Engineer: The target is a VRR-NUC domain-containing protein from Enterobacteriaceae.

Target sequence: MEKNPDLIKRNHEHYEQVRVLDWMYRNMRYVYEHTHATPNGGLRGIRTAIKMVAEGQKKGYPDLSIDLACGGYHGMRIEMKHGRNRLTPEQLVWMTRLTEAGYYCFEARSAAEAIKAITEYVCLD

Starting nanobody, numbered sequentially along the chain: EVQLVESGGGVVQPGGSLRLSCVASRIIYPYSAKAWYRQTPGNQRDWLATINGDGIPLYADSVKGRFTVSRDNAKNTVYLQMNSLRPEDTALYYCRDLGGNYWGQGTLVTVSS

The two are predicted to dock like this:
Amino acid sequence: MEKNPDLIKRNHEHYEQVRVLDWMYRNMRYVYEHTHATPNGGLRGIRTAIKMVAEGQKKGYPDLSIDLACGGYHGMRIEMKHGRNRLTPEQLVWMTRLTEAGYYCFEARSAAEAIKAITEYVCLD
Amino acid sequence: EVQLVESGGGVVQPGGSLRLSCVASRIIYPYSAKAWYRQTPGNQRDWLATINGDGIPLYADSVKGRFTVSRDNAKNTVYLQMNSLRPEDTALYYCRDLGGNYWGQGTLVTVSS
């Protein structure tokens, strides 16, 4: 587990995501109450993966969804990334679909970057 | 009940300064983020600045360097220090609480010679 670079990367992204959610809870409770995290599929290859697909889960959906319409957008969708990691093909497909559907899509490299983007988005009113 | 009350607006000459205050009622969580906006007739409200519970600010490019947002959590009050005021800063200025999405009634700032 600790020797798998992909799990280390996902653990870092997870901790940054928790920091974003905690910050929203403390600073912007209203925004927090309209934010949903995409269920973590980091247990792929476990027997529950078949159930997740049967229930309609799709690979690559953005990590955080803010369901508040601001600045003419229908909502905000945030992908949490570590370092210079690129979007996967599935993530790129989702970001493109959501952008074309009128969502503000943002790729965040840190909790601080995400917090700044969220603040700018919800302040568009 | 009024949850946010802005004050400190008035008439000032170009180049002048004003300090706005926003006093939040006791039902407003004192550590939630607060934001300042302004609105001119016929336009949407423009965001100016946000300050989080720790006092870390974020500014719109249009006011960076001229306006400073600060807070006193013990008084449940946020401030907007406005320097080097211009006629285009004339507007109704609003405070917003992002913890509960409350808005104040606004305070009028007029910058004219």

Analyst: Every structure and binding outcome here is a prediction, with no experimental measurement behind it.

Engineer: Is Arg96Val, in the binder's CDR3, a gain-of-affinity substitution?

Analyst: No, it reduces predicted affinity. Arg96 hydrogen-bonds to the backbone of target Val122, which valine's short, nonpolar side chain cannot do. The variant has no reliable pose, so blaming that bond is an inference. The starting design remains the running best.

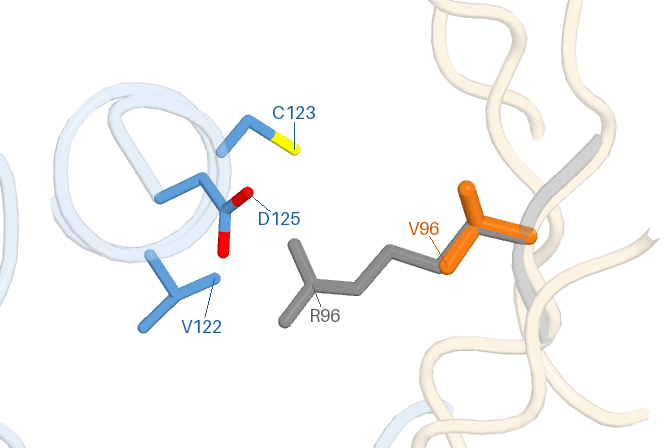
Arg96Val overlaid on the earlier design's pose, with the old side chain gray, the new one orange, and target Val122, Cys123 and Asp125 blue. In every panel, a dashed line is a polar contact in that particular model; the description keeps to bonds found in a majority of the models.

Engineer: Is it true that Gly99Ala would leave binding unaffected?

Analyst: No, predicted binding drops, and glycine stays. In CDR3, Gly99 makes a backbone-to-backbone hydrogen bond with target Tyr30. The alanine variant cannot be placed with confidence, but even a methyl group might crowd this close approach or disfavor the loop's shape.

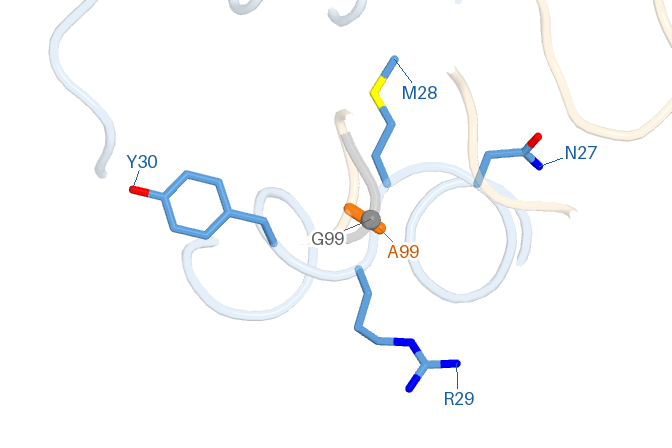
Gly99Ala overlaid on the earlier pose, beside target Met28, Arg29 and Tyr30.

Engineer: How would binding shift if the binder took on Asn52Asp?

Analyst: It is predicted to strengthen greatly. Asn52 in CDR2 rests against target Trp23. Aspartate keeps that packing and adds a hydrogen bond, plausibly because its similarly sized carboxylate is a better acceptor for the indole NH. This variant becomes the running best.

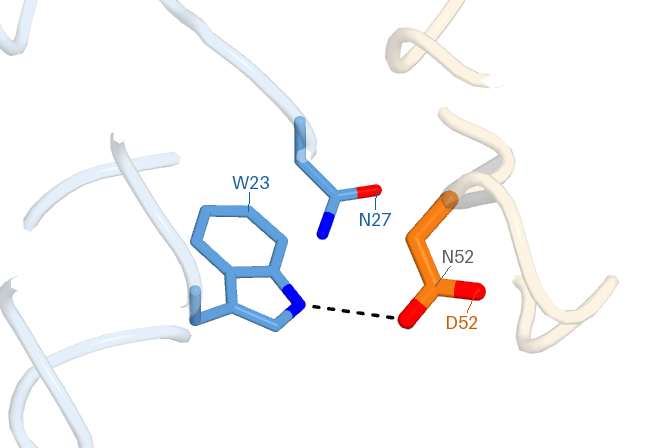
Asn52Asp with target Trp23 and Asn27.

Engineer: Does the variant with Ser32Gln and Ala33Asn bind more tightly than the running best?

Analyst: No, far less tightly in the prediction, so neither is kept. In CDR1, Ser32 grazes target Arg26 and Asn27, while Ala33 pairs its backbone with Asn27 and packs against Asn27 and Met28. Larger side chains may disrupt that fit, but no dependable pose emerges, and the mutations' effects cannot be separated.

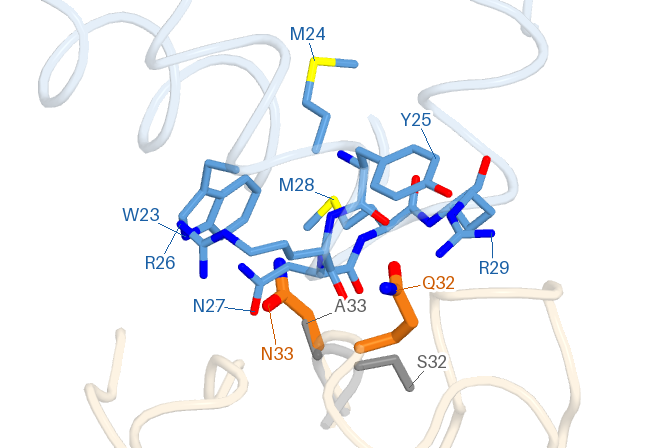
Ser32Gln and Ala33Asn overlaid on the earlier pose, near target Arg26, Asn27 and Met28.

Engineer: Do Leu58Asn and Asn101Asp together bring a gain of affinity?

Analyst: No, computed affinity falls, and both are dropped. Leu58 in CDR2 lies against target Lys116 and Thr119, whereas asparagine only brushes Lys116 and Glu120. CDR3 position 101 packs on target Tyr30 either way. Binder Asp54 gains a salt bridge to target Arg26, and binder Leu98 reaches target Cys123. Lost nonpolar packing at 58 could outweigh those gains, though neither mutation is tested alone.

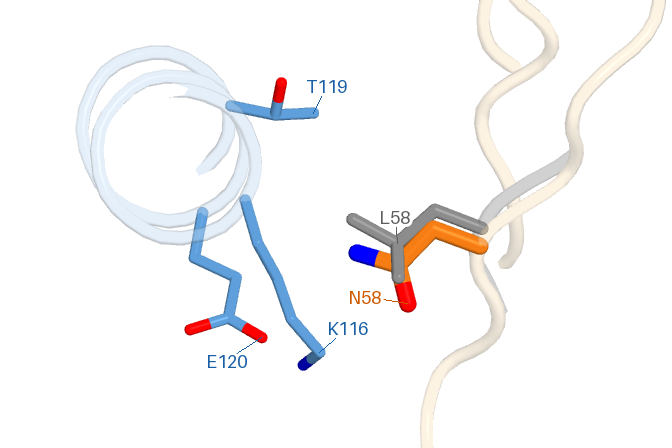
Leu58Asn with target Lys116, Thr119 and Glu120.

Engineer: Would Ala33Tyr with Gly100Ala leave binding unaffected?

Analyst: No, predicted binding drops sharply, and the running best stands. Ala33 sits snugly against target Asn27 and Met28, while Gly100 in CDR3 hardly meets target Tyr30. An aromatic ring at 33 may be too big, but with paired mutations and no trustworthy pose, that remains a guess.

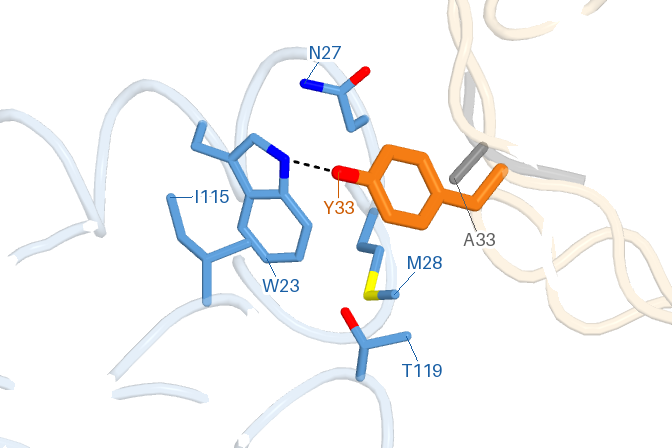
Ala33Tyr with target Trp23, Asn27 and Met28.

Engineer: How would binding shift with Gly100Glu?

Analyst: It is expected to strengthen, making this the running best, with Asp52 carried along. Glycine and glutamate both only skim target Tyr30, so the contacts do not explain the gain. Position 100 evidently has room for a long, charged side chain.

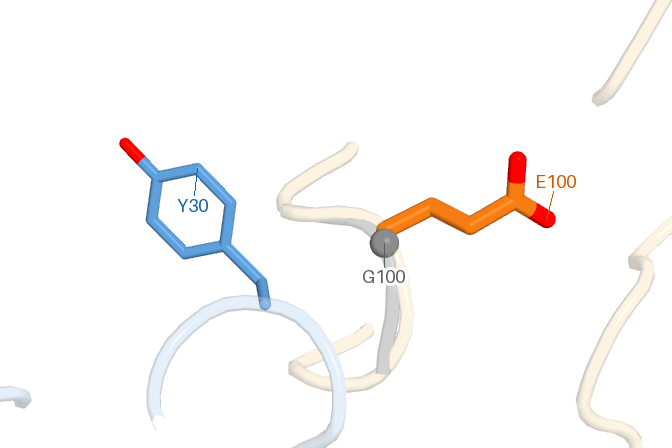
Gly100Glu beside target Tyr30.

Engineer: Does the Leu98Val variant bind more tightly than the running best?

Analyst: No, less tightly in the prediction, so leucine stays. Both residues pack against target Met28 from CDR3. Valine is shorter and branches closer to the backbone, so it may cover the methionine less well, though the contact itself survives.

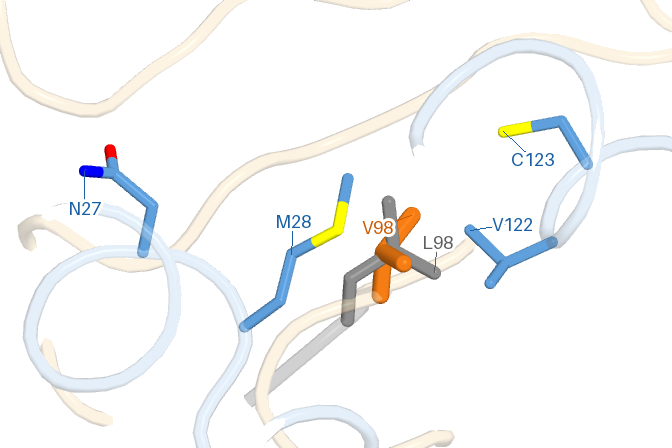
Leu98Val with target Met28, Val122 and Cys123.

Engineer: Is Tyr29Met a gain-of-affinity substitution?

Analyst: No, predicted affinity is about the same. Methionine lies against target Arg29 as the CDR1 tyrosine does, and binder Gly99 gains a backbone hydrogen bond with that arginine. An aromatic ring seems dispensable here, but with no clear benefit, the running best keeps Tyr29.

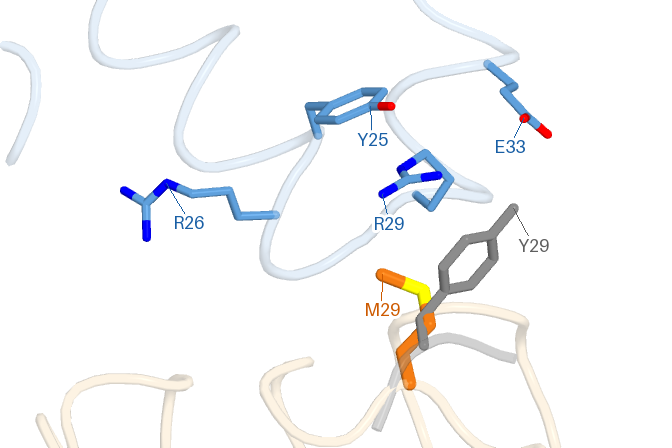
Tyr29Met with target Tyr25, Arg26 and Arg29.

Engineer: Is it true that Ser32Leu would leave binding unaffected?

Analyst: No, modelled binding drops steeply, and serine is retained. Serine makes only glancing contact with target Arg26 and Asn27. Leucine packs against Asn27, but neighboring binder Ala33 loses its packing on target Met28. Bulk at 32 may push CDR1 out of place, which would also fit the earlier glutamine variant.

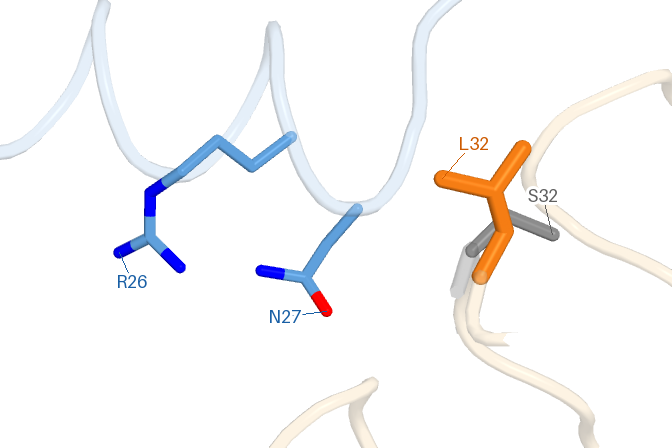
Ser32Leu with target Arg26 and Asn27.

Engineer: How would binding shift if the binder took on Arg96Lys and Leu98Val?

Analyst: It is predicted to weaken greatly, so neither carries forward. Lysine trades arginine's hydrogen bond to the target Val122 backbone for a salt bridge with target Asp125. Val98 still meets target Met28, while binder Ala33 loses its packing on target Asn27. Leu98Val alone costs less, suggesting that lysine adds to the loss and that positive charge cannot replace arginine's reach and bonding geometry.

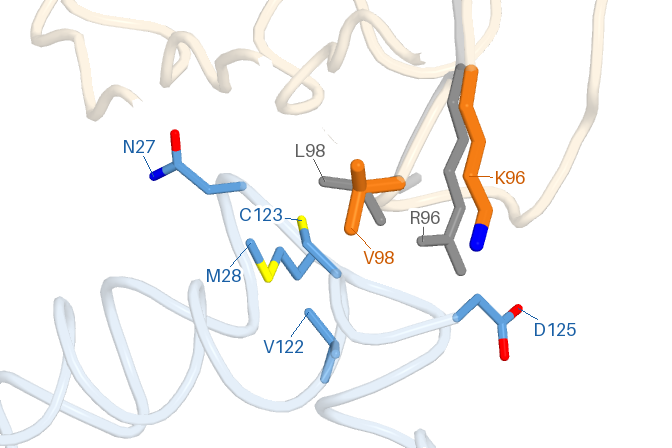
Arg96Lys and Leu98Val with target Met28, Val122 and Asp125.

Engineer: Does the Gly53Lys variant bind more tightly than the running best?

Analyst: No, about as tightly in the prediction, and Gly53 stays. Lysine preserves this CDR2 position's backbone hydrogen bond to target Asn27 and adds packing there, but binder Asp52 loses its bond to target Trp23. The changes may cancel, or that bond may be only part of aspartate's advantage.

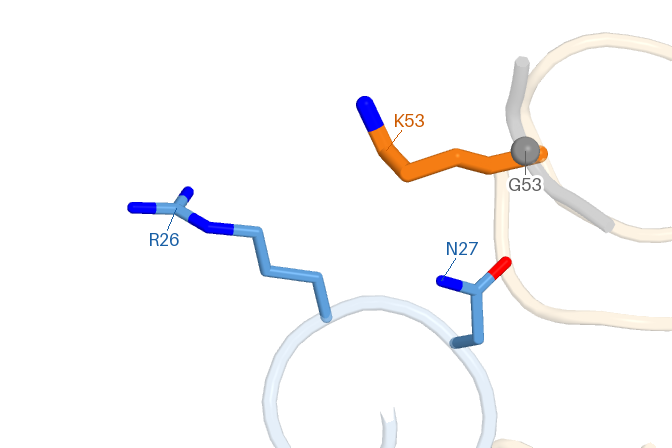
Gly53Lys with target Arg26 and Asn27.

Engineer: Is Ala35Phe a gain-of-affinity substitution?

Analyst: No, it lowers computed affinity and is dropped. Ala35, at the end of CDR1, scarcely reaches target Cys123. Phenylalanine packs against target Met28, Val122 and Cys123, and binder Leu98 gains packing on Val122 and backbone bonds with target Arg29 and Tyr30. However, binder Ala33 loses target Met28, and framework Trp103 loses target Asp125. The ring may wedge in at the expense of the existing fit.

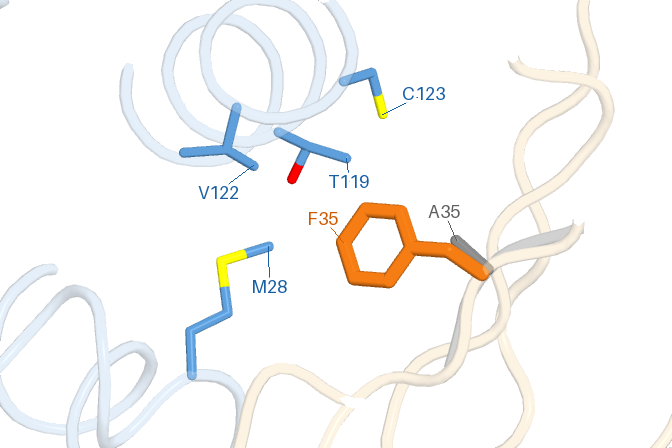
Ala35Phe with target Met28, Val122 and Cys123.

Engineer: Would Tyr31Asn with Ala33Thr leave binding unaffected?

Analyst: No, predicted binding rises, and both join the running best. CDR1 position 31 only grazes target Arg26 and Asn27, before and after. Thr33 keeps the backbone pairing with Asn27 and the packing on target Met28, and replaces packing on Asn27 with a hydrogen bond to its backbone. Binder Leu98 gains a backbone bond with target Tyr30, and binder Asn101 also hydrogen-bonds to that tyrosine. A compact hydroxyl-bearing side chain plausibly suits position 33, but the credit belongs to the pair.

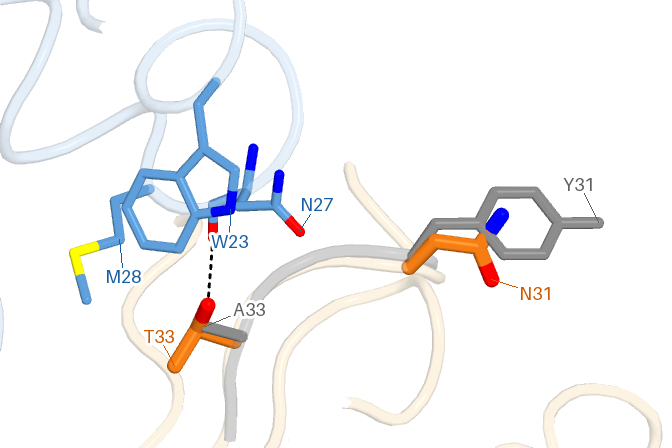
Tyr31Asn and Ala33Thr with target Trp23, Asn27 and Met28.

Engineer: How would binding shift with Ser32Tyr and Arg96Ile?

Analyst: It is expected to weaken greatly, so both are discarded. Tyr32 goes beyond serine's light touch to pack against target Arg26, Asn27 and Arg29, while Ile96 loses the bond to target Val122 and finds no stable partner. Binder Tyr29 loses its packing on target Arg29, Thr33 its added bond to target Asn27, and Leu98 its backbone bond with target Tyr30. Either mutation could contribute, given earlier results at both positions.

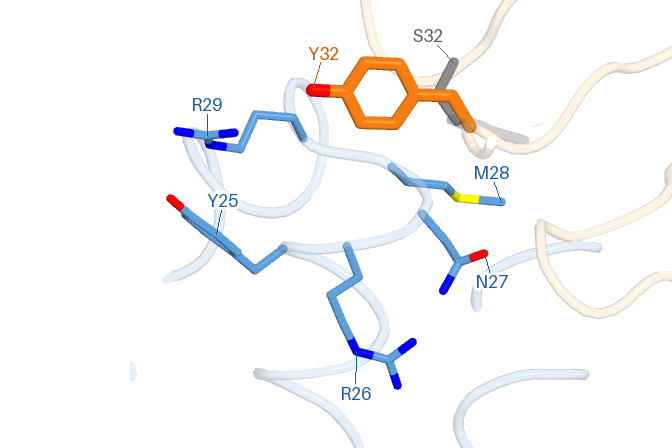
Ser32Tyr with target Arg26, Asn27 and Arg29.

Engineer: Does the variant with Arg96Phe and Leu98Tyr bind more tightly than the running best?

Analyst: No, far less tightly in the prediction, and neither is kept. Phe96 gives up the bond to target Val122 and holds no lasting contact. Tyr98 spreads from target Met28 onto Val122 and Cys123, and its backbone bond moves from target Tyr30 to Arg29. Framework Tyr37 loses its hydrogen bond and packing with Cys123, and binder Asn101 its bond to Tyr30. The new rings may displace useful contacts, though their separate effects are unknown.

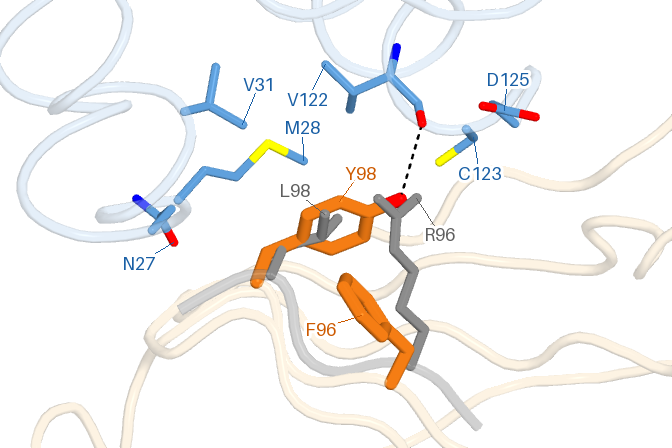
Arg96Phe and Leu98Tyr with target Met28, Val122, Cys123 and Asp125.

Engineer: Which design comes out best overall?

Analyst: The one carrying Tyr31Asn, Ala33Thr, Asn52Asp and Gly100Glu. It is predicted to bind far better than the start, with a confidently modelled interface.

Final sequence: EVQLVESGGGVVQPGGSLRLSCVASRIIYPNSTKAWYRQTPGNQRDWLATIDGDGIPLYADSVKGRFTVSRDNAKNTVYLQMNSLRPEDTALYYCRDLGENYWGQGTLVTVSS

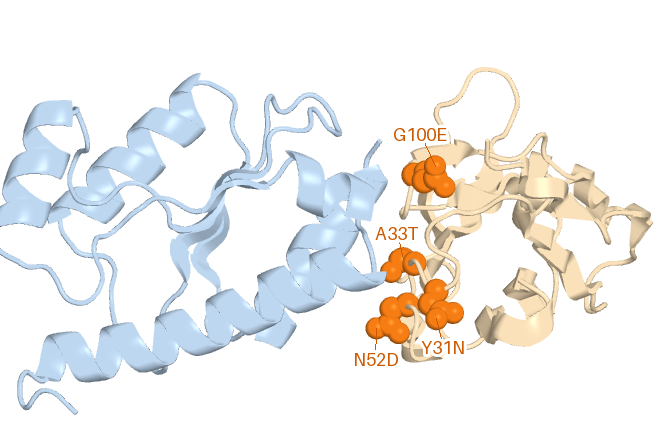
The whole final complex, with the target pale blue, the binder pale orange, and side chains that differ from the start as orange spheres.

Engineer: What does this target want from a binder?

Analyst: The predictions favor a close fit with hydrogen bonds to exposed target backbone. Along the target's Trp23 to Tyr30 stretch, they favor binder aspartate at 52 against Trp23, and a compact residue at 33 against Asn27 and Met28, best seen as threonine paired with Asn31. In CDR3 they favor leucine at 98 on target Met28, glycine at 99 and Asn101 against target Tyr30, and glutamate at 100, for reasons the contacts leave open.

On the target's C-terminal helix, they favor binder Arg96 bonding to the Val122 backbone and probably nonpolar Leu58 against Lys116, Thr119 and Glu120. Binder Tyr37, Trp47, Thr50 and Trp103 complete that side, though none is varied. Binder positions 29 and 53 tolerate the substitutions tried.

The predictions argue against replacing binder Arg96 or Gly99, shortening Leu98, and putting bulk at 32, 35 or probably 33. Extra contacts repeatedly fail to improve predicted binding when established ones are lost.